Researcher: The target is a bacterial BrnT family toxin: MRYDWDEAKRLSNIEKHGVDFVAAEDFAWDEALVTASRSSDEPRLVALSPIGHRLHVLVFSVETRIVRIISLRKANKREVAFYVSQN

The starting design is a 68-residue minibinder: SLYEEMKAEGVSEALTILILIENFPTPEVAKEIEEVVANAKSPEELQAGLMALVEKMEEKQEEAEAAQ

Predicted structure:
Amino acid sequence: MRYDWDEAKRLSNIEKHGVDFVAAEDFAWDEALVTASRSSDEPRLVALSPIGHRLHVLVFSVETRIVRIISLRKANKREVAFYVSQN
Amino acid sequence: SLYEEMKAEGVSEALTILILIENFPTPEVAKEIEEVVANAKSPEELQAGLMALVEKMEEKQEEAEAAQ
């Protein structure tokens, strides 16, 4: 899987969420739940799945052979409950 | 065919998206994926829409190869 991102967003994501986009290399795509983001400006996808032992929320878009990462953070309690209810 | 193999294996929606962008690497496919995900109102619609896109892209690829 090939990832791309805006470096300024990677640094901002570390500051805001304590998560480096590089962690997405371990994202469990085969277990992921995918939905569309409600953002009106650009189409964005949301995947909910583990990285290691912790559920994460990955906001991304797709390009030719590339997953473009927009944000990555640990899932909150409500998102964890939702994930468990669907799997 | 790719479509038939994916259907037989029960490939997830997330993996179907990754397979689509890897095997059919065009900006048009990327846009169609986003539209399918945005318009799907259930997991069943999402699965069906993504698999229909796989089938469509396979047909286009076969047409392009036959034209050579």
């Amino acid at each position: 899987m090939r990832y791309d991102w805006d470096e300024a967003k990677r640094l901002s994501n570390i500051e805001k969420h304590g998560v480096d986009f590089v962690a997405a290399e371990d994202f469990a795509w085969d277990e992921a739940l995918v939905t569309a983001s409600r953002s009106s400006d650009e189409p964005r996808l949301v995947a909910l799945s583990p990285i290691g032992h912790r559920l994460h929320v990955l906001v991304f878009s797709v390009e030719t052979r590339i997953v473009r990462i927009i944000s990555l953070r640990k899932a909150n309690k409500r998102e964890v409950a939702f994930y468990v209810s669907q799997n | 065919s790719l479509y038939e193999e994916m259907k037989a294996e029960g490939v997830s929606e997330a993996l179907t998206i990754l397979i689509l962008i890897e095997n059919f690497p065009t900006p048009e496919v990327a846009k169609e994926i986003e539209e399918v995900v945005a318009n799907a109102k259930s997991p069943e619609e999402l699965q069906a829409g993504l698999m229909a896109l796989v089938e469509k892209m396979e047909e286009k690829q076969e047409e392009a190869e036959a034209a050579q």

How does it sit?

Modeller: Its second helix lies against target Met1, Trp29, Asp30, Val62 and Arg65. The following loop meets target Thr64 and Arg65, and the third helix covers target Thr35, Ala36, Pro43, Leu45 and Val62. All structures and outcomes here are computed, with no experimental check.

Researcher: Binder Pro25 rests on target Thr64 and Arg65. Would glutamine in its place be a step backward?

Modeller: Yes, predicted binding worsens. The mutant has no reliable placement, perhaps because proline's rigid ring shapes this loop.

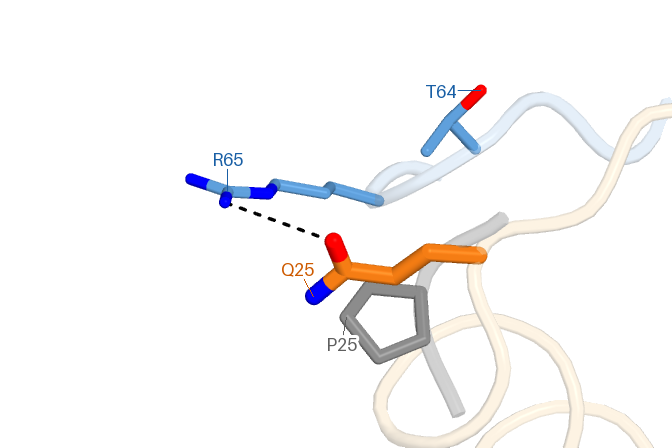
Glutamine (orange) in place of binder Pro25 (gray), with target Thr64 and Arg65 (blue). The close-ups each come from a single predicted structure, whose polar contacts are dashed; only those that persist from model to model count as bonds in the text.

Researcher: Binder Glu13, in the second helix, has no lasting target contact. Will proline there let the binder engage more strongly?

Modeller: Yes, more strongly in the prediction, so this becomes the parent, the design that further substitutions build on. Proline makes no steady contact either; it may help by fixing the start of the helix.

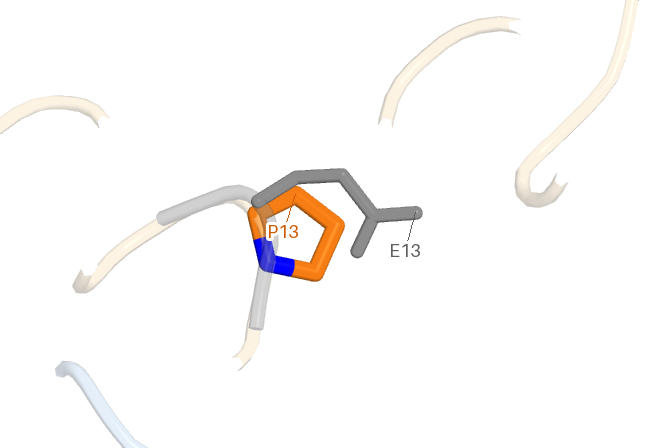
Proline in place of binder Glu13, with no target residue near enough to draw.

Researcher: Binder Pro43, in the fourth helix, grazes target Gln86. Is methionine's effect there positive, negative or null?

Modeller: Null for predicted affinity, so the parent stays. Methionine reaches target Leu33 without evident benefit.

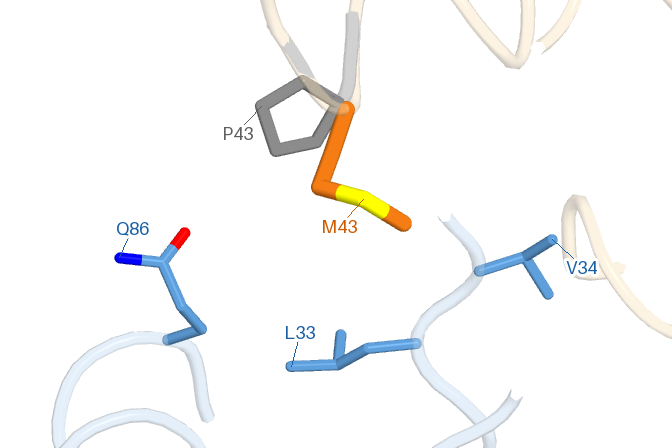
Methionine in place of binder Pro43, with target Leu33, Val34 and Gln86.

Researcher: Binder Glu22 forms a salt bridge with target Arg65 in this parent. Glutamine in its place: gain, loss or wash?

Modeller: A predicted wash, and it is not kept. Glutamine lies against that arginine and hydrogen-bonds to its backbone, which may offset the lost charge pairing.

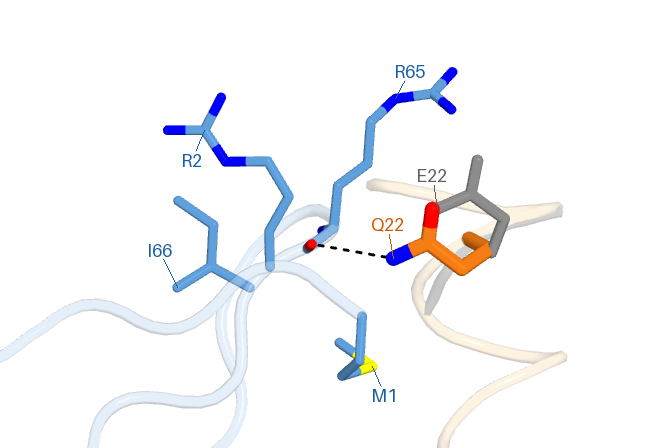
Glutamine in place of binder Glu22, with target Met1 and Arg65.

Researcher: Binder Leu15 touches target Trp29 and Asp30. Binder Ile21 touches target Val62, Arg65 and Ile66, with a hydrogen bond between its backbone and the arginine's. Is glutamine in place of Leu15, with leucine in place of Ile21, beneficial, detrimental or neutral?

Modeller: Highly detrimental, as modelled. Gln15 retains only target Asp30, and Leu21 only target Val62. Lost packing or the missing backbone bond could be responsible, but this pair cannot apportion blame.

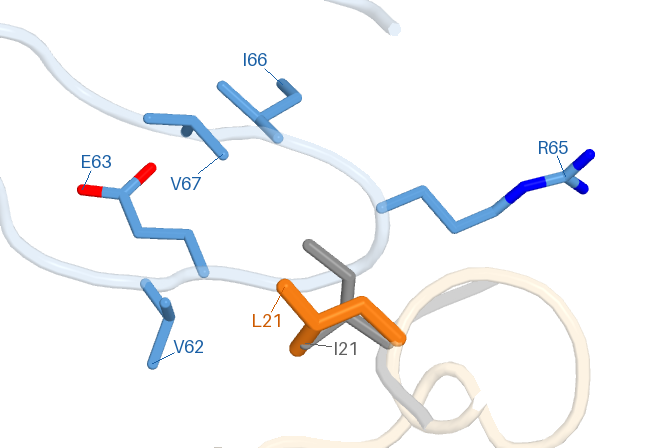
Leucine in place of binder Ile21, with target Val62, Arg65 and Ile66.

Researcher: Binder Ala14 and Leu18 both meet target Trp29, and Leu18 also meets target Met1. Is glycine in place of Ala14, with phenylalanine in place of Leu18, favourable?

Modeller: No, it is predicted to be very unfavourable. No dependable pose emerges. Glycine may loosen the helix, or the aromatic ring may crowd the target.

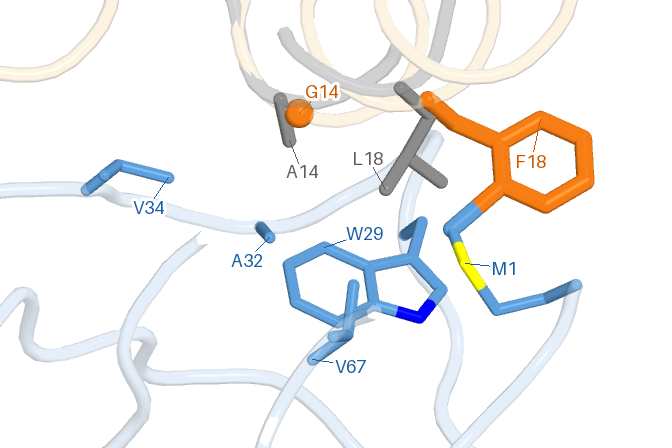
Glycine and phenylalanine in place of binder Ala14 and Leu18, with target Met1 and Trp29.

Researcher: Take serine in place of that same Leu18, plus asparagine in place of binder Thr26, a loop residue brushing target Thr64. A step backward?

Modeller: Yes, predicted binding worsens greatly, and the placement is uncertain. Small, polar serine plausibly leaves target Met1 and Trp29 uncovered, though the loop substitution may contribute.

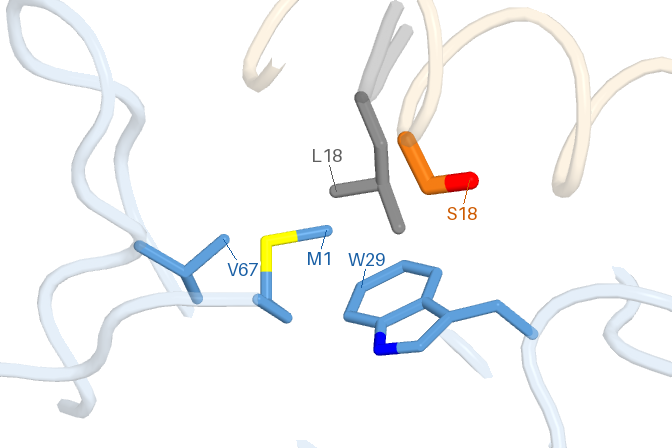
Serine in place of binder Leu18, with target Met1, Trp29 and Val67.

Researcher: Binder Glu34, in the third helix, leans on target Pro43. Will asparagine there strengthen engagement?

Modeller: No, the mutant is expected to bind far less strongly. Asparagine still touches that proline, while binder Ile21 loses target Ile66. The contacts hardly explain so large a drop; losing the negative charge may matter.

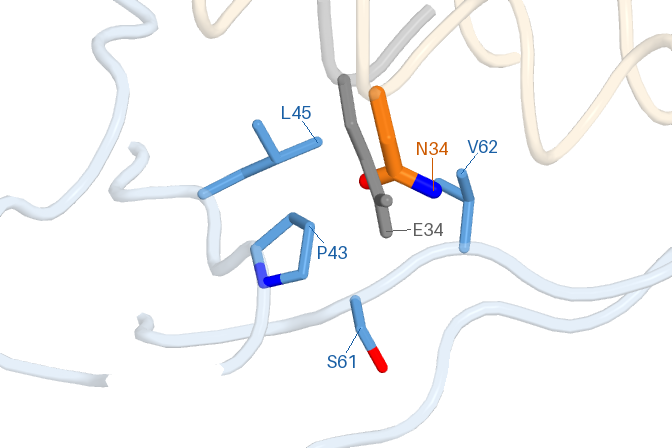
Asparagine in place of binder Glu34, with target Pro43 and Leu45.

Researcher: Binder Ala14 sits on target Trp29, and binder Ile33 on target Val62. What is the effect of leucine in place of Ala14 with tyrosine in place of Ile33?

Modeller: Strongly negative for computed affinity. No convincing complex forms. Both substitutions add bulk, and either could overfill a close fit.

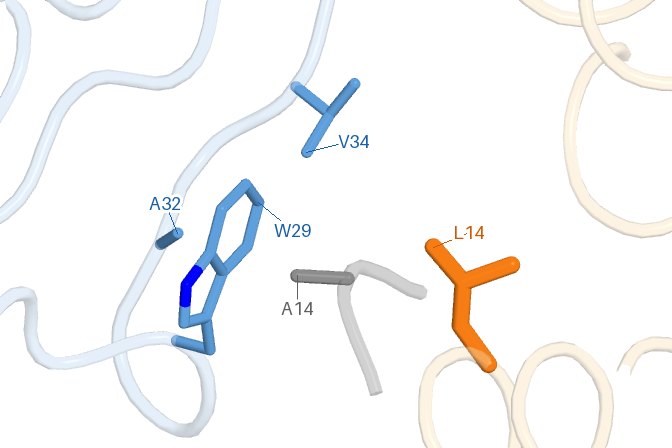
Leucine in place of binder Ala14, overlaid on the parent's pose, with target Trp29, Ala32 and Val34.

Researcher: Binder Glu34 contacts target Pro43, while the binder's own Pro43 skims target Gln86. Aspartate in place of Glu34, with methionine in place of binder Pro43: gain, loss or wash?

Modeller: A predicted gain, and both enter the parent. Asp34 keeps the proline contact, and Met43 meets target Leu33. Methionine alone is neutral, which points to aspartate, at least in this pairing. Its shorter side chain may position the same charge better.

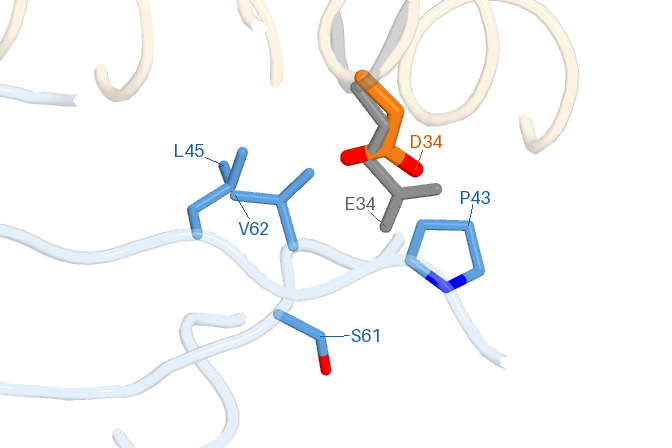
Aspartate in place of binder Glu34, with target Pro43 and Leu45.

Researcher: Which label suits leucine in place of binder Ala14, against target Trp29, with lysine in place of binder Thr26, just reaching target Thr64?

Modeller: Severely detrimental in the prediction, with no trustworthy pose. Both mutants carrying Leu14 fare badly, suggesting little room beside the tryptophan, although neither isolates it.

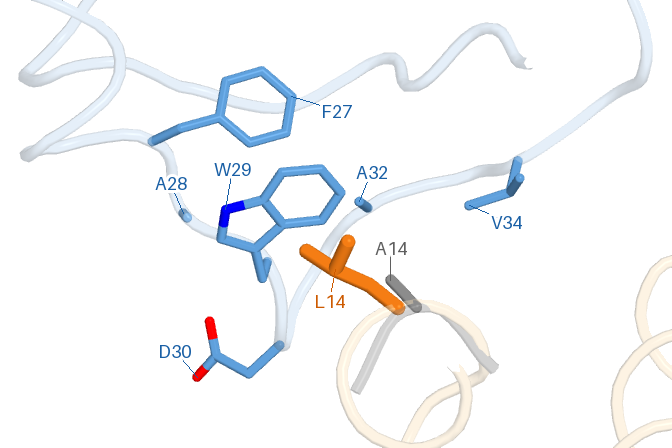
Leucine in place of binder Ala14, overlaid on the parent's pose, with target Trp29, Asp30 and Ala32.

Researcher: Binder Glu22 pairs its charge with target Arg65, and binder Ala30 touches target Val62. Is asparagine in place of Glu22, with valine in place of Ala30, favourable?

Modeller: No, unfavourable for modelled binding. Asn22 has a backbone hydrogen bond to the arginine but no salt bridge, while Val30 spreads across target Val62, Glu63 and Thr64. Asparagine may be too short, or valine too bulky.

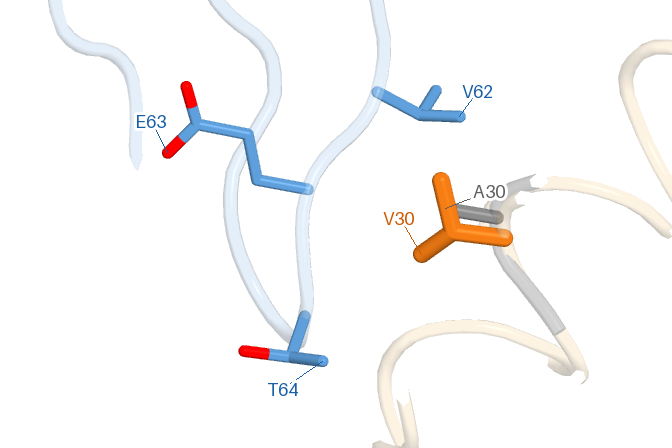
Valine in place of binder Ala30, with target Val62, Glu63 and Thr64.

Researcher: Binder Ile21 holds target Val62 and Arg65, and binder Val37 covers target Thr35, Ala36 and Leu45. Would valine in place of Ile21, with alanine in place of Val37, set the binder back?

Modeller: Yes, predicted binding worsens sharply. Val21 keeps its packing partners but loses the backbone bond, and Ala37 only grazes target Ala36 and Leu45. Either trimming could loosen the fit.

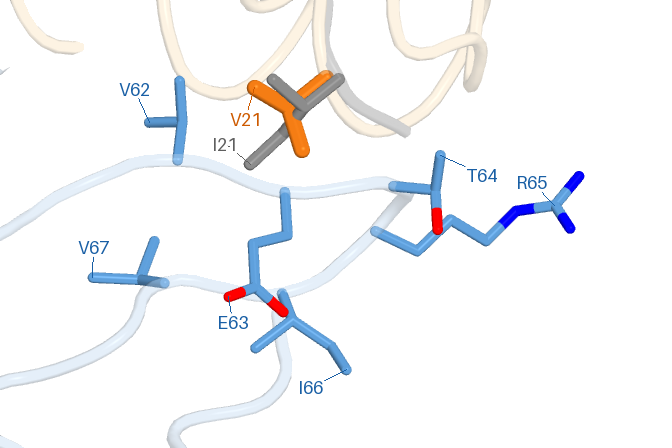
Valine in place of binder Ile21, with target Val62 and Arg65.

Researcher: Binder Leu15 lies against target Trp29 and Asp30. Will arginine in its place make the binder engage more strongly?

Modeller: Yes, more strongly by prediction, and this mutant becomes the parent. Arginine trades that packing for a salt bridge with target Asp30. A positive side chain probably suits this acidic neighbour better than a hydrocarbon does.

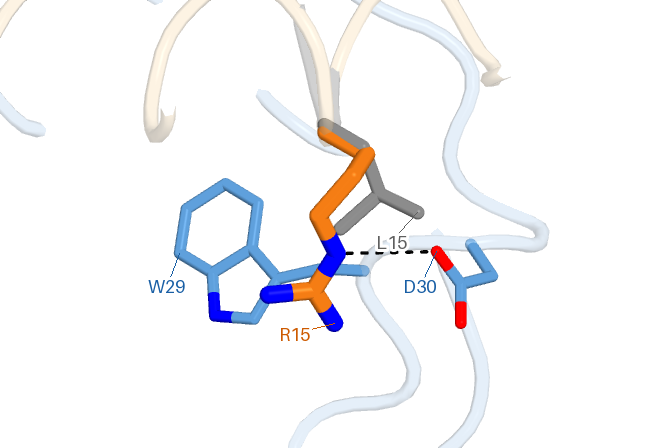
Arginine in place of binder Leu15, with target Trp29 and Asp30.

Researcher: Binder Glu22 now hydrogen-bonds to the backbone of target Met1 and rests on target Arg65, which its own backbone also bonds. Is glycine's effect there positive, negative or null?

Modeller: Very negative for predicted affinity, leaving the pose unresolved. Since glutamine is tolerated, lost side-chain contacts or a floppier helix seem likelier causes than lost charge.

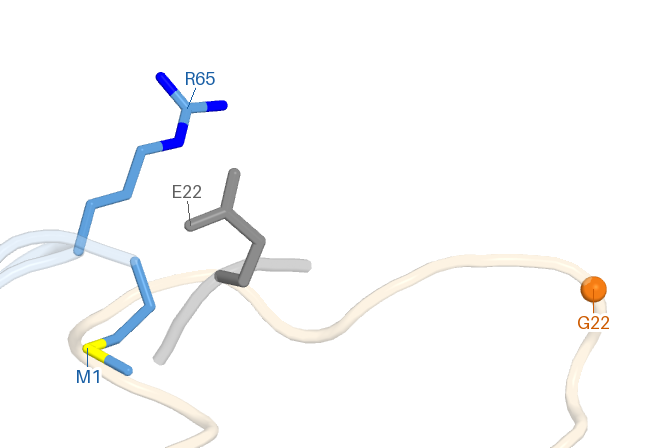
Glycine in place of binder Glu22, overlaid on the parent's pose, with target Met1 and Arg65.

Researcher: Leucine alone in place of binder Ile21, which meets target Val62 and Arg65: gain, loss or wash?

Modeller: A large predicted loss. Leucine keeps the valine but loses the arginine, backbone bond included. Binder Glu22 also stops packing against that arginine, and binder Pro25 leaves target Thr64. Simply moving the side chain's branch point appears to unseat this target loop, and could suffice to explain the earlier pairing with Gln15.

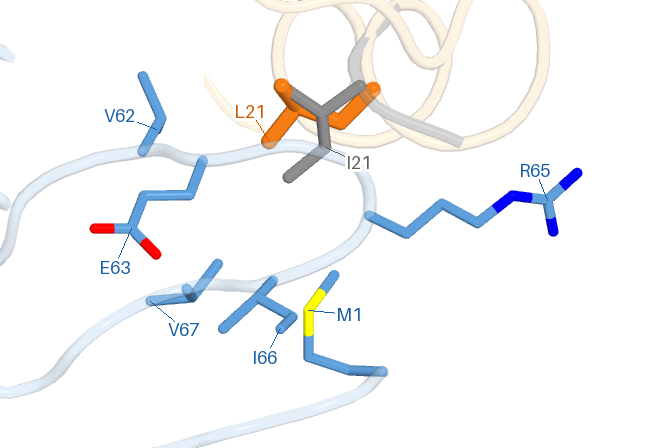
Leucine in place of binder Ile21, with target Met1, Val62 and Arg65.

Researcher: Binder Asp34 touches target Pro43. Is isoleucine there beneficial, detrimental or neutral?

Modeller: Detrimental to computed binding, even though isoleucine adds target Leu45 and binder Ile17 gains target Val34. Together with the asparagine result, this suggests a preference for negative charge, although no charged partner is apparent.

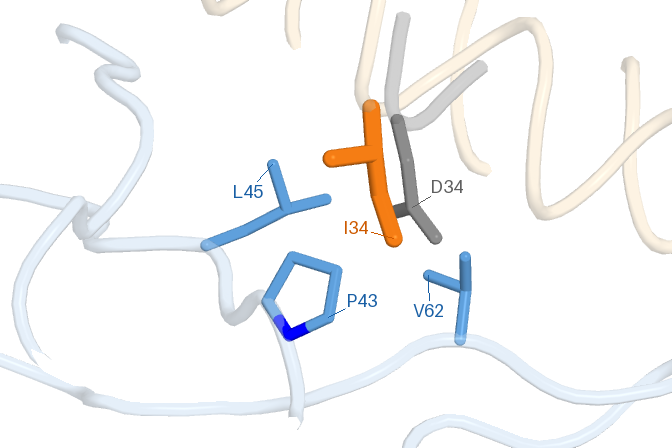
Isoleucine in place of binder Asp34, with target Pro43, Leu45 and Val62.

Researcher: Is glycine in place of binder Ile21, beside target Val62 and Arg65, favourable?

Modeller: No, predicted to be highly unfavourable. The binder finds no clear seat, probably because glycine removes the hydrophobic packing and weakens the helix.

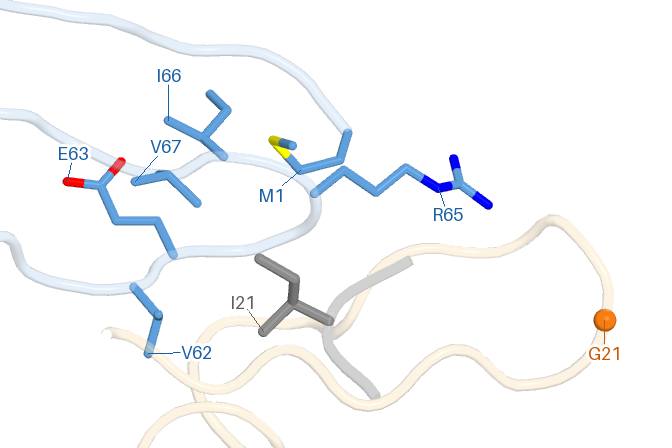
Glycine in place of binder Ile21, overlaid on the parent's pose, with target Val62 and Arg65.

Researcher: Would tryptophan in place of Ile21, facing those same residues, be a step backward?

Modeller: Yes, modelled binding is far worse, with no settled pose. The ring is probably too large. With leucine and glycine also faring badly, the site seems to select for shape.

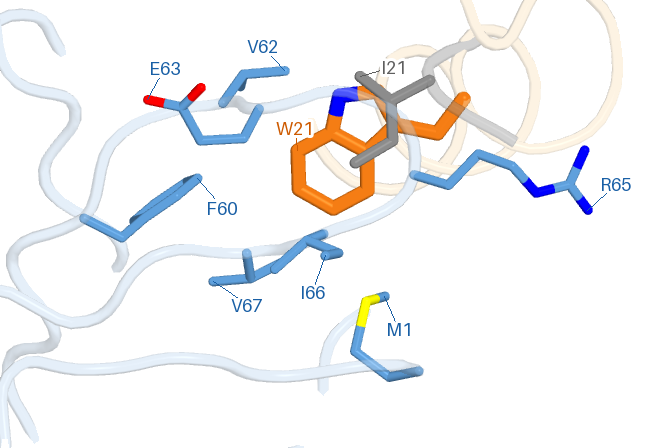
Tryptophan in place of binder Ile21, with target Phe60, Val62 and Arg65.

Researcher: Which design comes out best?

Modeller: The one carrying Pro13, Arg15, Asp34 and Met43, predicted to bind far better than the start, with a confidently modelled interface: SLYEEMKAEGVSPARTILILIENFPTPEVAKEIDEVVANAKSMEELQAGLMALVEKMEEKQEEAEAAQ

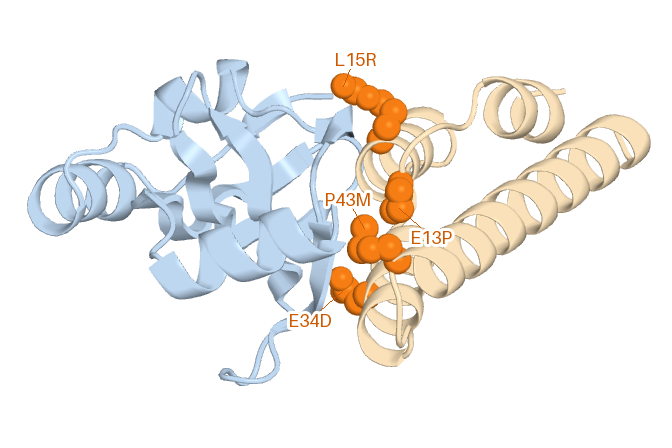
The final complex, with the target pale blue, the binder pale orange and side chains that differ from the start as orange spheres.

Researcher: What does this target want from a binder?

Modeller: The predictions favour isoleucine at binder position 21, fitted against target Val62 and backbone-bonded to target Arg65, with glutamate or glutamine at 22 and proline at 25. They also favour arginine at binder position 15, facing target Asp30, an acid at 34, preferably aspartate, and proline at 13, outside the contact surface. Binder Met43 reaches target Leu33 but shows no benefit alone.

Paired substitutions suggest, less firmly, keeping binder Ala14 small and Leu18 aliphatic against target Trp29, and retaining binder Ala30, Ile33 and Val37 against the target's strands. The predictions argue against glycine in the contacting helix, extra bulk at close contacts and any reshaping of binder Ile21, even to leucine.